A binder for this site on a NUDIX domain-containing protein from Thiolapillus sp. faces a mixed chemical problem: helices that expose nonpolar side chains among charged ones, and beside them a strand with backbone groups available for hydrogen bonding. The starting minibinder meets them with three helices and a strand of its own.

Target: MSTEYVVGFLFSEDLEWVALIRKARPEWQAGLLNGIGGHIENTDESPLHAMRREFKEEAGVYVEDWQHYARLSENGQFTVDFFYASGDLGELRTTTDESIVVIGVNTLDTYKIVENVSWLVPLAVDCLVDGRPGFAEITYPSKNNVLPNPVSSDLTEKIGEVLNNVASSSAASHGERSEGW

Starting binder: MRYPKELAKKLKEKLGREKYIPAYNFLEYVAEETTDPELKKKIEETMEEIKKALGVKYIKFYRRRR

All structures and binding effects here are computed predictions, and none is measured. Each design is built from, and compared with, the best so far, called the parent. Swaps are always in the binder, which has 66 residues; every higher residue number belongs to the target.

## Positions 33 and 66

Glu33→Phe and Arg66→Lys replace a second-helix residue that grazes His174 and a terminal residue resting on Pro133. Predicted binding is essentially unchanged, and the parent stays. Phe33 packs against His174 while Lys66 loosens from Pro133, so these peripheral contacts may matter little or offset each other.

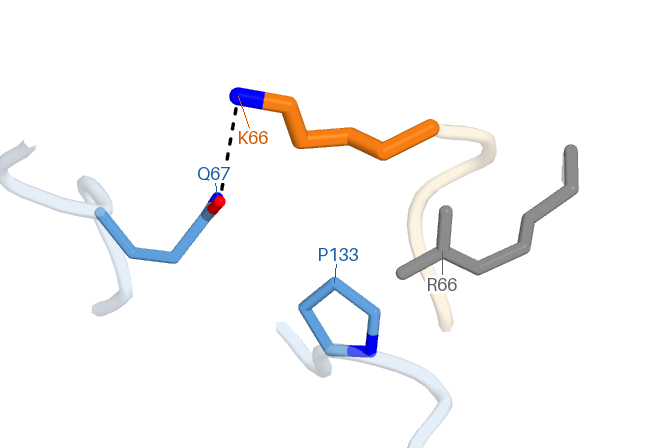
Arg66→Lys near target Gln67 and Pro133, with the old binder overlaid on the new pose (old side chain gray, new orange, target blue). Dashes in these pictures mark polar contacts in a single prediction; the text counts only contacts that most of the models share.

## Positions 12 and 57

Lys12→Ala shortens a first-helix side chain lying on Leu163 and Asn164. Lys57→Glu reverses the charge of a strand residue that pairs its backbone with Thr139 and touches Pro141. The design is a better predicted binder and becomes the parent. Ala12 keeps only Leu163, and Glu57 retains the old contacts. Nearby, Arg17 gains Trp119 and Pro22 gains Leu123, so a subtle reseating may help, though neither swap can be credited alone.

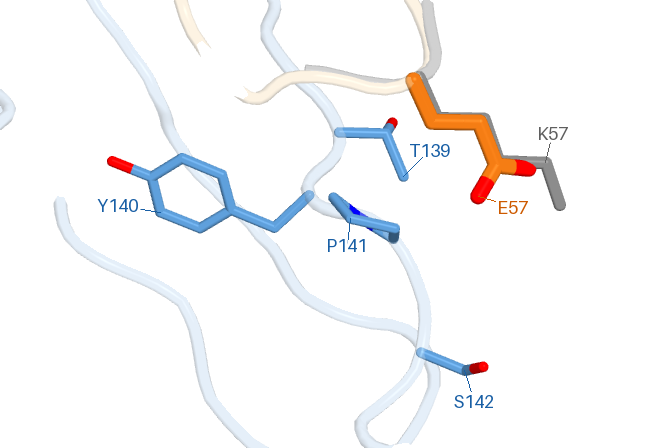
Lys57→Glu beside target Thr139, Tyr140 and Pro141.

## Positions 25 and 53

Asn25→Ala and Ala53→Val alter helical residues that skim Trp181 and Leu155, respectively. The model finds binding about as likely as before, and neither swap is kept. Ala25 has no steady partner, while Val53 and Ile50 now pack on Leu155. This added nonpolar contact brings no evident net gain.

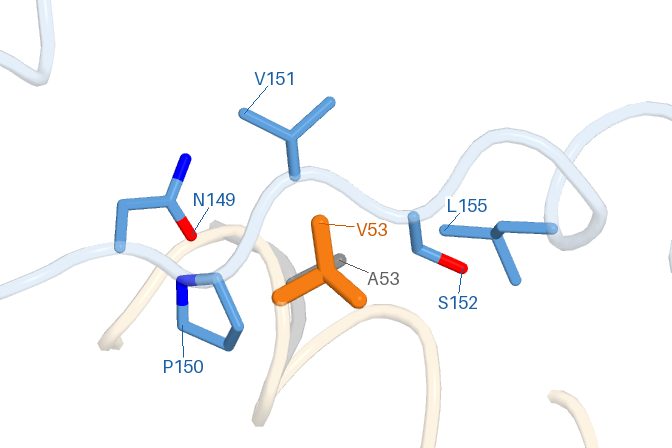
Ala53→Val near target Val151, Ser152 and Leu155.

## Positions 5, 50, 55 and 56

This design combines Lys5→Ser, Ile50→Tyr, Gly55→Met and Val56→Ser. In the parent, Lys5 touches Ala167 and hydrogen-bonds to the Ser169 backbone, and Ile50 sits on Ile159. In the loop before the strand, Gly55 brushes Tyr140 and Pro141, and Val56 packs on Ile138 and Tyr140. Predicted binding is sharply reduced, and the model cannot place the binder reliably. Crowding by tyrosine, lost loop flexibility or lost nonpolar contact at position 56 could each contribute.

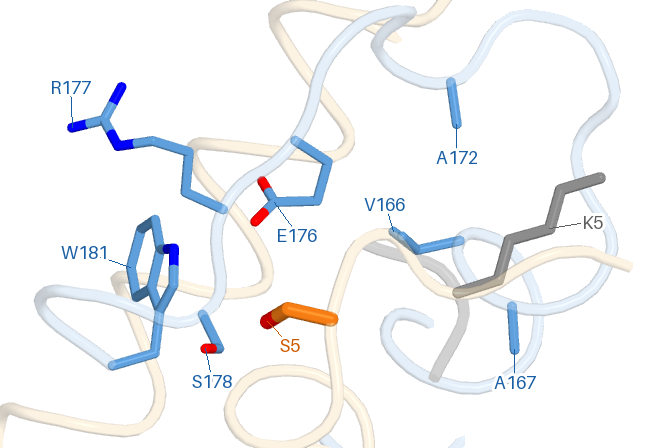
Lys5→Ser overlaid on the parent's pose, near target Val166, Ala167 and Glu176.

## Positions 4, 42, 46 and 62

Pro4→Glu, Lys42→Glu and Thr46→Glu add acids where the parent touches Glu176, skirts Val162 and Asn165, and packs on Ile159, respectively. Tyr62→Phe removes a hydroxyl from the strand residue paired with Phe135. The combination is computed to be strongly unfavorable. Phe62 preserves its contacts and Glu42 hydrogen-bonds to Asn165, but Glu4 disengages. Glu46 shifts to Lys158 and Val162, and Glu49 loses its salt bridge to Lys158. Charge against this largely nonpolar helix face is plausibly costly.

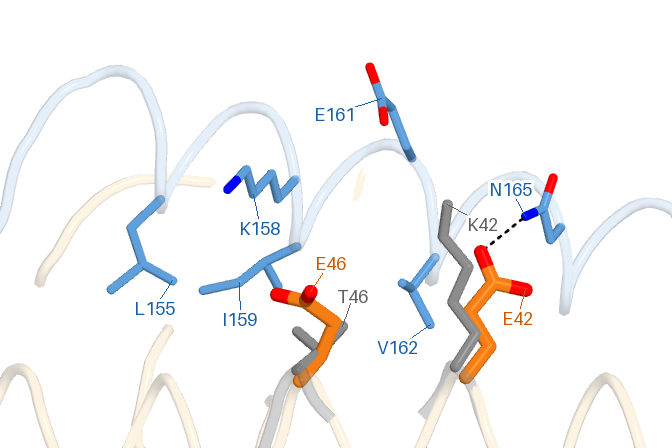
Thr46→Glu and Lys42→Glu facing target Lys158, Ile159, Val162 and Asn165.

## Positions 19, 21, 57 and 63

Lys19→Arg changes a salt-bridge partner of Asp126, Ile21→Leu reshapes a contact with Trp119, and Glu57→Lys restores the original residue opposite Thr139. Arg63→Tyr replaces a side chain bridging Asp126 and Asp130. The result is a poorer predicted binder. The first three positions keep their main contacts, but Tyr63 only skims Arg132, Pro133 and Gly134. A neutral ring cannot form arginine's salt bridges, making this the likeliest cause.

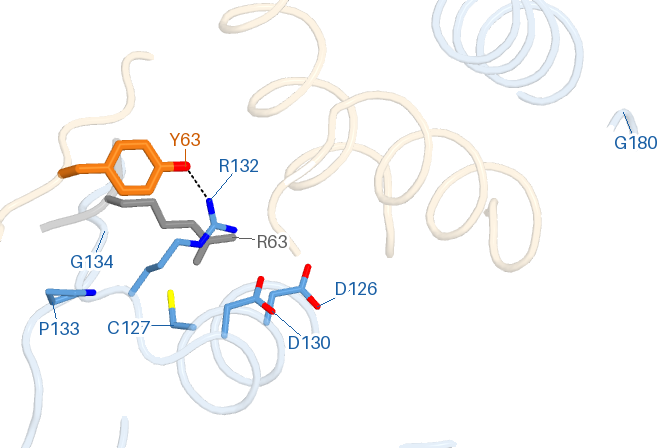
Arg63→Tyr near target Asp126, Asp130 and Arg132.

## Positions 20 and 49

Tyr20→Lys replaces a ring that lies across Leu155, Thr156 and Ile159 and hydrogen-bonds to Thr156. Glu49→Pro replaces the third helix's partner for Lys158. By the model, this design is far less likely to bind, and no dependable pose emerges. Lysine would bring charge to a mostly nonpolar patch, while proline would remove the salt bridge and probably distort the helix.

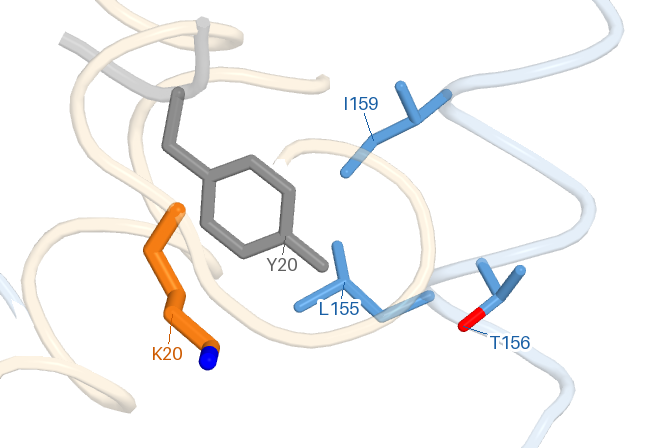
Tyr20→Lys with target Leu155, Thr156 and Ile159.

## Positions 2, 22, 43 and 55

The swaps are Arg2→Lys, Pro22→Met, Ile43→Asn and Gly55→Ile. Arg2 has no stable partner, Pro22 rests on Leu123, Ile43 lightly touches Val162 and Val166, and Gly55 passes Tyr140 and Pro141. Predicted binding falls steeply, leaving the pose uncertain. Asn43 may weaken nonpolar packing. Gly55 has now been enlarged twice with similar results, suggesting that the turn needs glycine, although other swaps confound both cases.

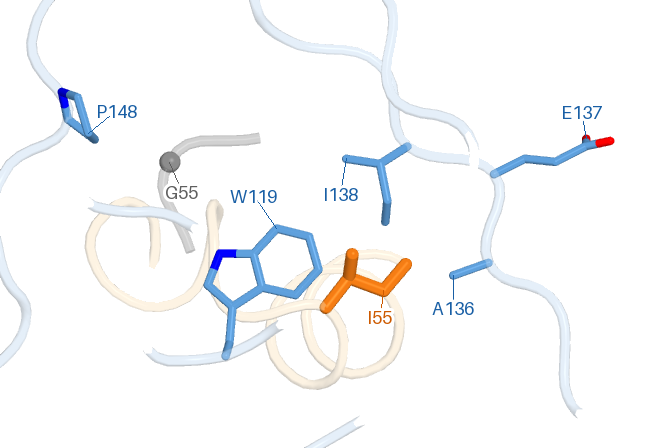
Gly55→Ile overlaid on the parent's pose, near target Trp119, Ile138 and Pro148.

## Positions 5 and 8

Lys5→Asp and Ala8→Leu act on the first helix, where Lys5 meets Ala167 and Ser169 and Ala8 fits against Val166 and Ala167. The pair is computed to be highly unfavorable. Asp5 makes no lasting contact, Leu8 keeps only Ala167, and Ala12 leaves Leu163. Aspartate may be too short to reach, and leucine may wedge the helices apart.

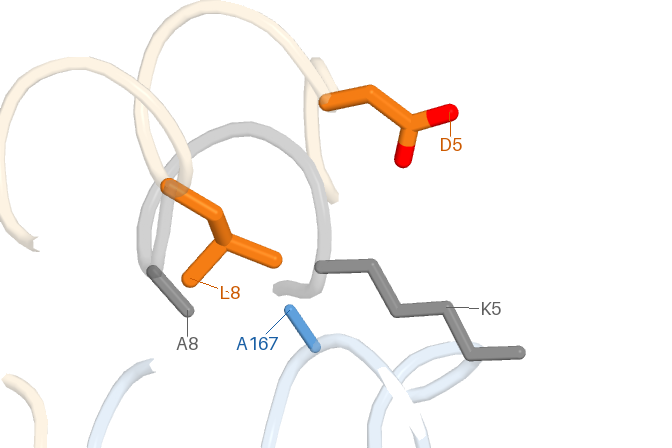
Lys5→Asp and Ala8→Leu at target Ala167, with the old binder overlaid on the new pose.

## Positions 4, 8, 50 and 62

Pro4→Ala and Ala8→Gln change the residues against Glu176 and against Val166 and Ala167. Ile50→Leu and Tyr62→Ile change those on Ile159 and Phe135. This is a much poorer predicted binder, with no trustworthy placement. A second bulky replacement at position 8 fits the idea that space there is tight, but any of the swaps could be responsible.

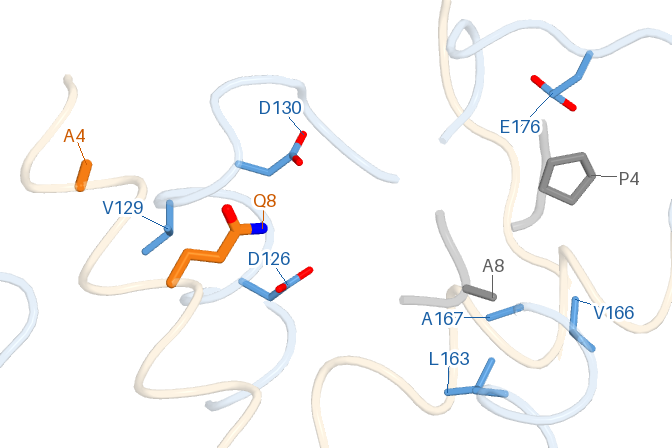
Ala8→Gln and Pro4→Ala overlaid on the parent's pose, near target Val166, Ala167 and Glu176.

## Positions 3 and 27

Tyr3→Leu replaces a ring loosely touching the target's tail from Ala172 to Glu176, and Leu27→Ile alters a second-helix residue on Leu163. Predicted binding is reduced. Leu3 remains loosely engaged, Ile27 moves to Val162, and Leu39 loses Val166. Isoleucine branches closer to the backbone, which may disturb the packing between helices.

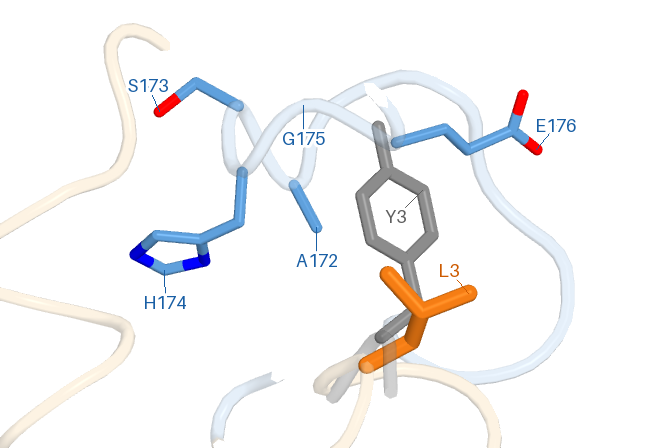
Tyr3→Leu beside target Ala172, Ser173, His174 and Glu176.

## Positions 15 and 58

Leu15→Pro replaces a loop residue covering Thr156, Ile159 and Leu163. Tyr58→Gln changes a strand residue whose backbone pairs with Thr139. Predicted binding is greatly improved, and this design becomes the parent. Pro15 merely brushes Thr156, Gln58 keeps the pairing, Arg17 gains a hydrogen bond to Ser118, and Glu49 reaches Leu155. These contacts hardly explain so large a gain; proline may stiffen the loop in a useful shape, but its effect is not isolated.

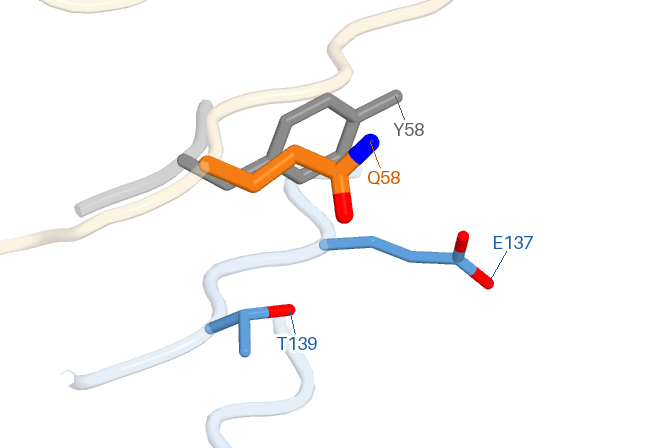
Tyr58→Gln opposite target Glu137 and Thr139.

## Positions 17 and 61

Arg17→Lys changes the second-helix residue touching Ser118 and Trp119, while Phe61→Asp replaces a strand ring lying over Gly134, Phe135 and Ala136. The model rates binding as far less likely. Lys17 keeps Trp119 and trades Ser118 for Val151 and a salt bridge to Glu115. Asp61 scarcely reaches Phe135, Arg63 loses its bridge to Asp130, and the Arg64 backbone separates from Pro133. Losing the ring probably loosens this end of the strand.

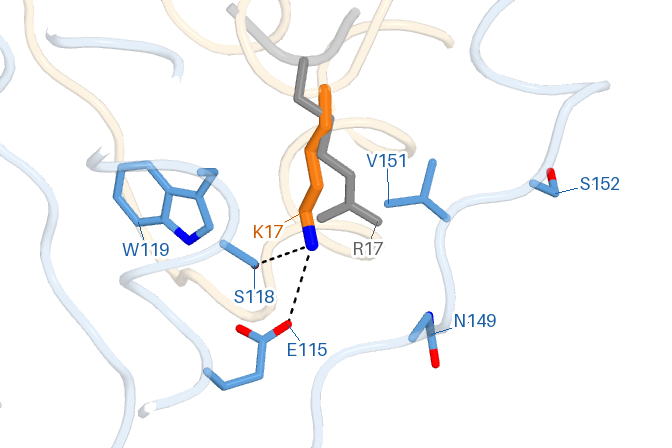
Arg17→Lys near target Glu115, Ser118, Trp119 and Val151.

## Positions 1 and 53

Met1→Lys changes the terminus, which drifts past Ala171, Ala172 and Ser173. Ala53→Val returns at a position now just short of Val151 and Leu155. Predicted binding drops markedly. Lys1 grazes Ser173, and Val53 packs on both nonpolar residues as Glu49 loses Leu155. Valine was tolerated earlier, so the new parent or Lys1 may make the difference; the contacts do not settle it.

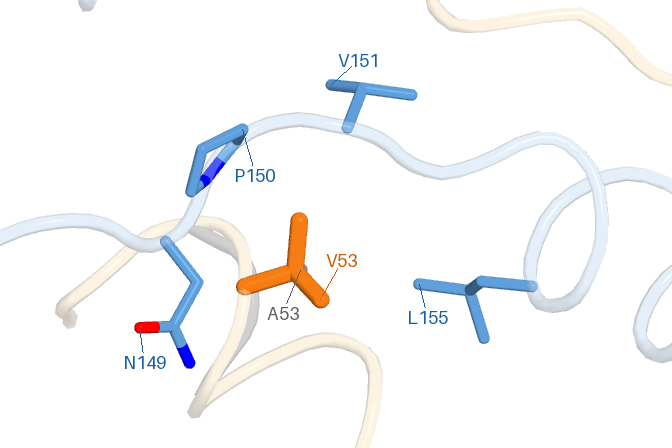
Ala53→Val against target Val151 and Leu155.

## Positions 12, 18, 21 and 58

Ala12→Lys restores lysine over Leu163, and Glu18→Asp shortens the acid on Pro122. Ile21→Leu alters the contact with Trp119 and Ile138, and Gln58→Lys adds charge opposite Thr139. Together they are computed to be unfavorable. Asp18 and Lys58 hold their contacts and Leu21 exchanges Ile138 for Leu123, but Lys12 finds no steady partner. Arg17 loses Ser118 and Phe61 loses Gly134 and Phe135, suggesting a shifted fit.

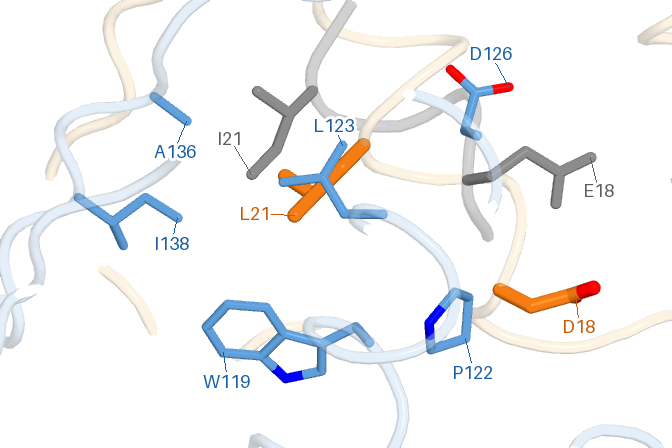
Ile21→Leu and Glu18→Asp near target Trp119, Pro122, Leu123 and Ile138.

## Positions 21, 33, 42 and 58

Ile21→Leu, at Trp119 and Ile138, and Gln58→Lys, at Thr139, recur. They are joined by Glu33→Arg, at a position without steady target contact, and Lys42→Gln, on Val162. This design is more likely to bind, by the model, and is carried forward. Leu21 spans Trp119 and Leu123, Lys58 keeps the pairing, and Arg33 stays free. Gln42 holds Val162 and adds a hydrogen bond to Asn165, while Leu39 regains Val166, which may explain the gain. Leu21 and Lys58 are evidently tolerated, pointing to Lys12 or Asp18 as the previous design's likely liability.

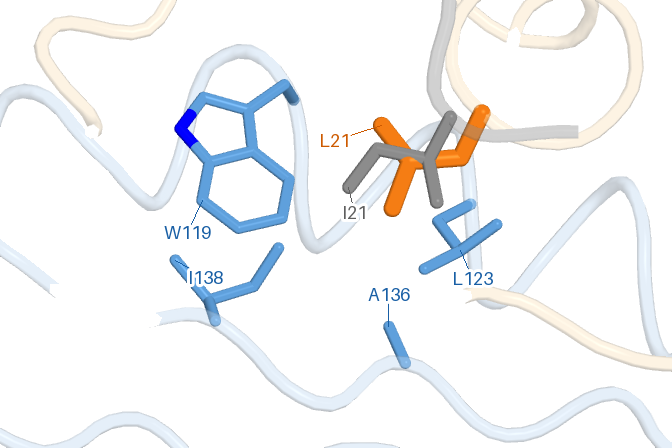
Ile21→Leu among target Trp119, Leu123, Ala136 and Ile138.

## What the predictions favor

That last design is the best overall, a far better predicted binder than the start, with a confidently modelled interface. It carries Lys12→Ala, Leu15→Pro, Ile21→Leu, Glu33→Arg, Lys42→Gln, Lys57→Glu and Tyr58→Lys.

Final binder: MRYPKELAKKLAEKPGREKYLPAYNFLEYVAERTTDPELKKQIEETMEEIKKALGVEKIKFYRRRR

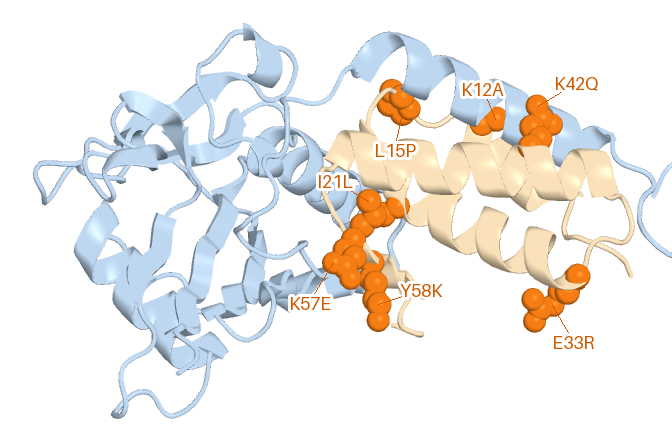
The final complex, with the target pale blue, the binder pale orange and side chains that differ from the start as orange spheres.

Because swaps always come in groups, preferences at single positions remain inferences. Along the target helix bearing Ile159, Val162, Leu163 and Val166, the predictions favor closely fitted, mostly nonpolar side chains: Tyr20, Phe26, Leu27 and Ile50, with small alanines at 8 and 12 and neutral Thr46. Polar partners belong at its edges, with Glu49 at Lys158 and Gln42 at Asn165. Target Trp119 and Leu123 suit an aliphatic residue at binder position 21, with Arg17 reaching Ser118 nearby.

The target strand from Phe135 to Thr139 calls for backbone pairing, which persists with varied side chains at binder positions 57 and 58. Beside that pairing, the model favors aromatic Phe61 and positive Arg63, the latter facing Asp126 and Asp130. The binder's loops fare best with Pro15 and Gly55. The changes to avoid are bulk at 8 or 55, charge at 20, 46 or 61, proline within the third helix, and loss of the arginine at the target's acidic patch.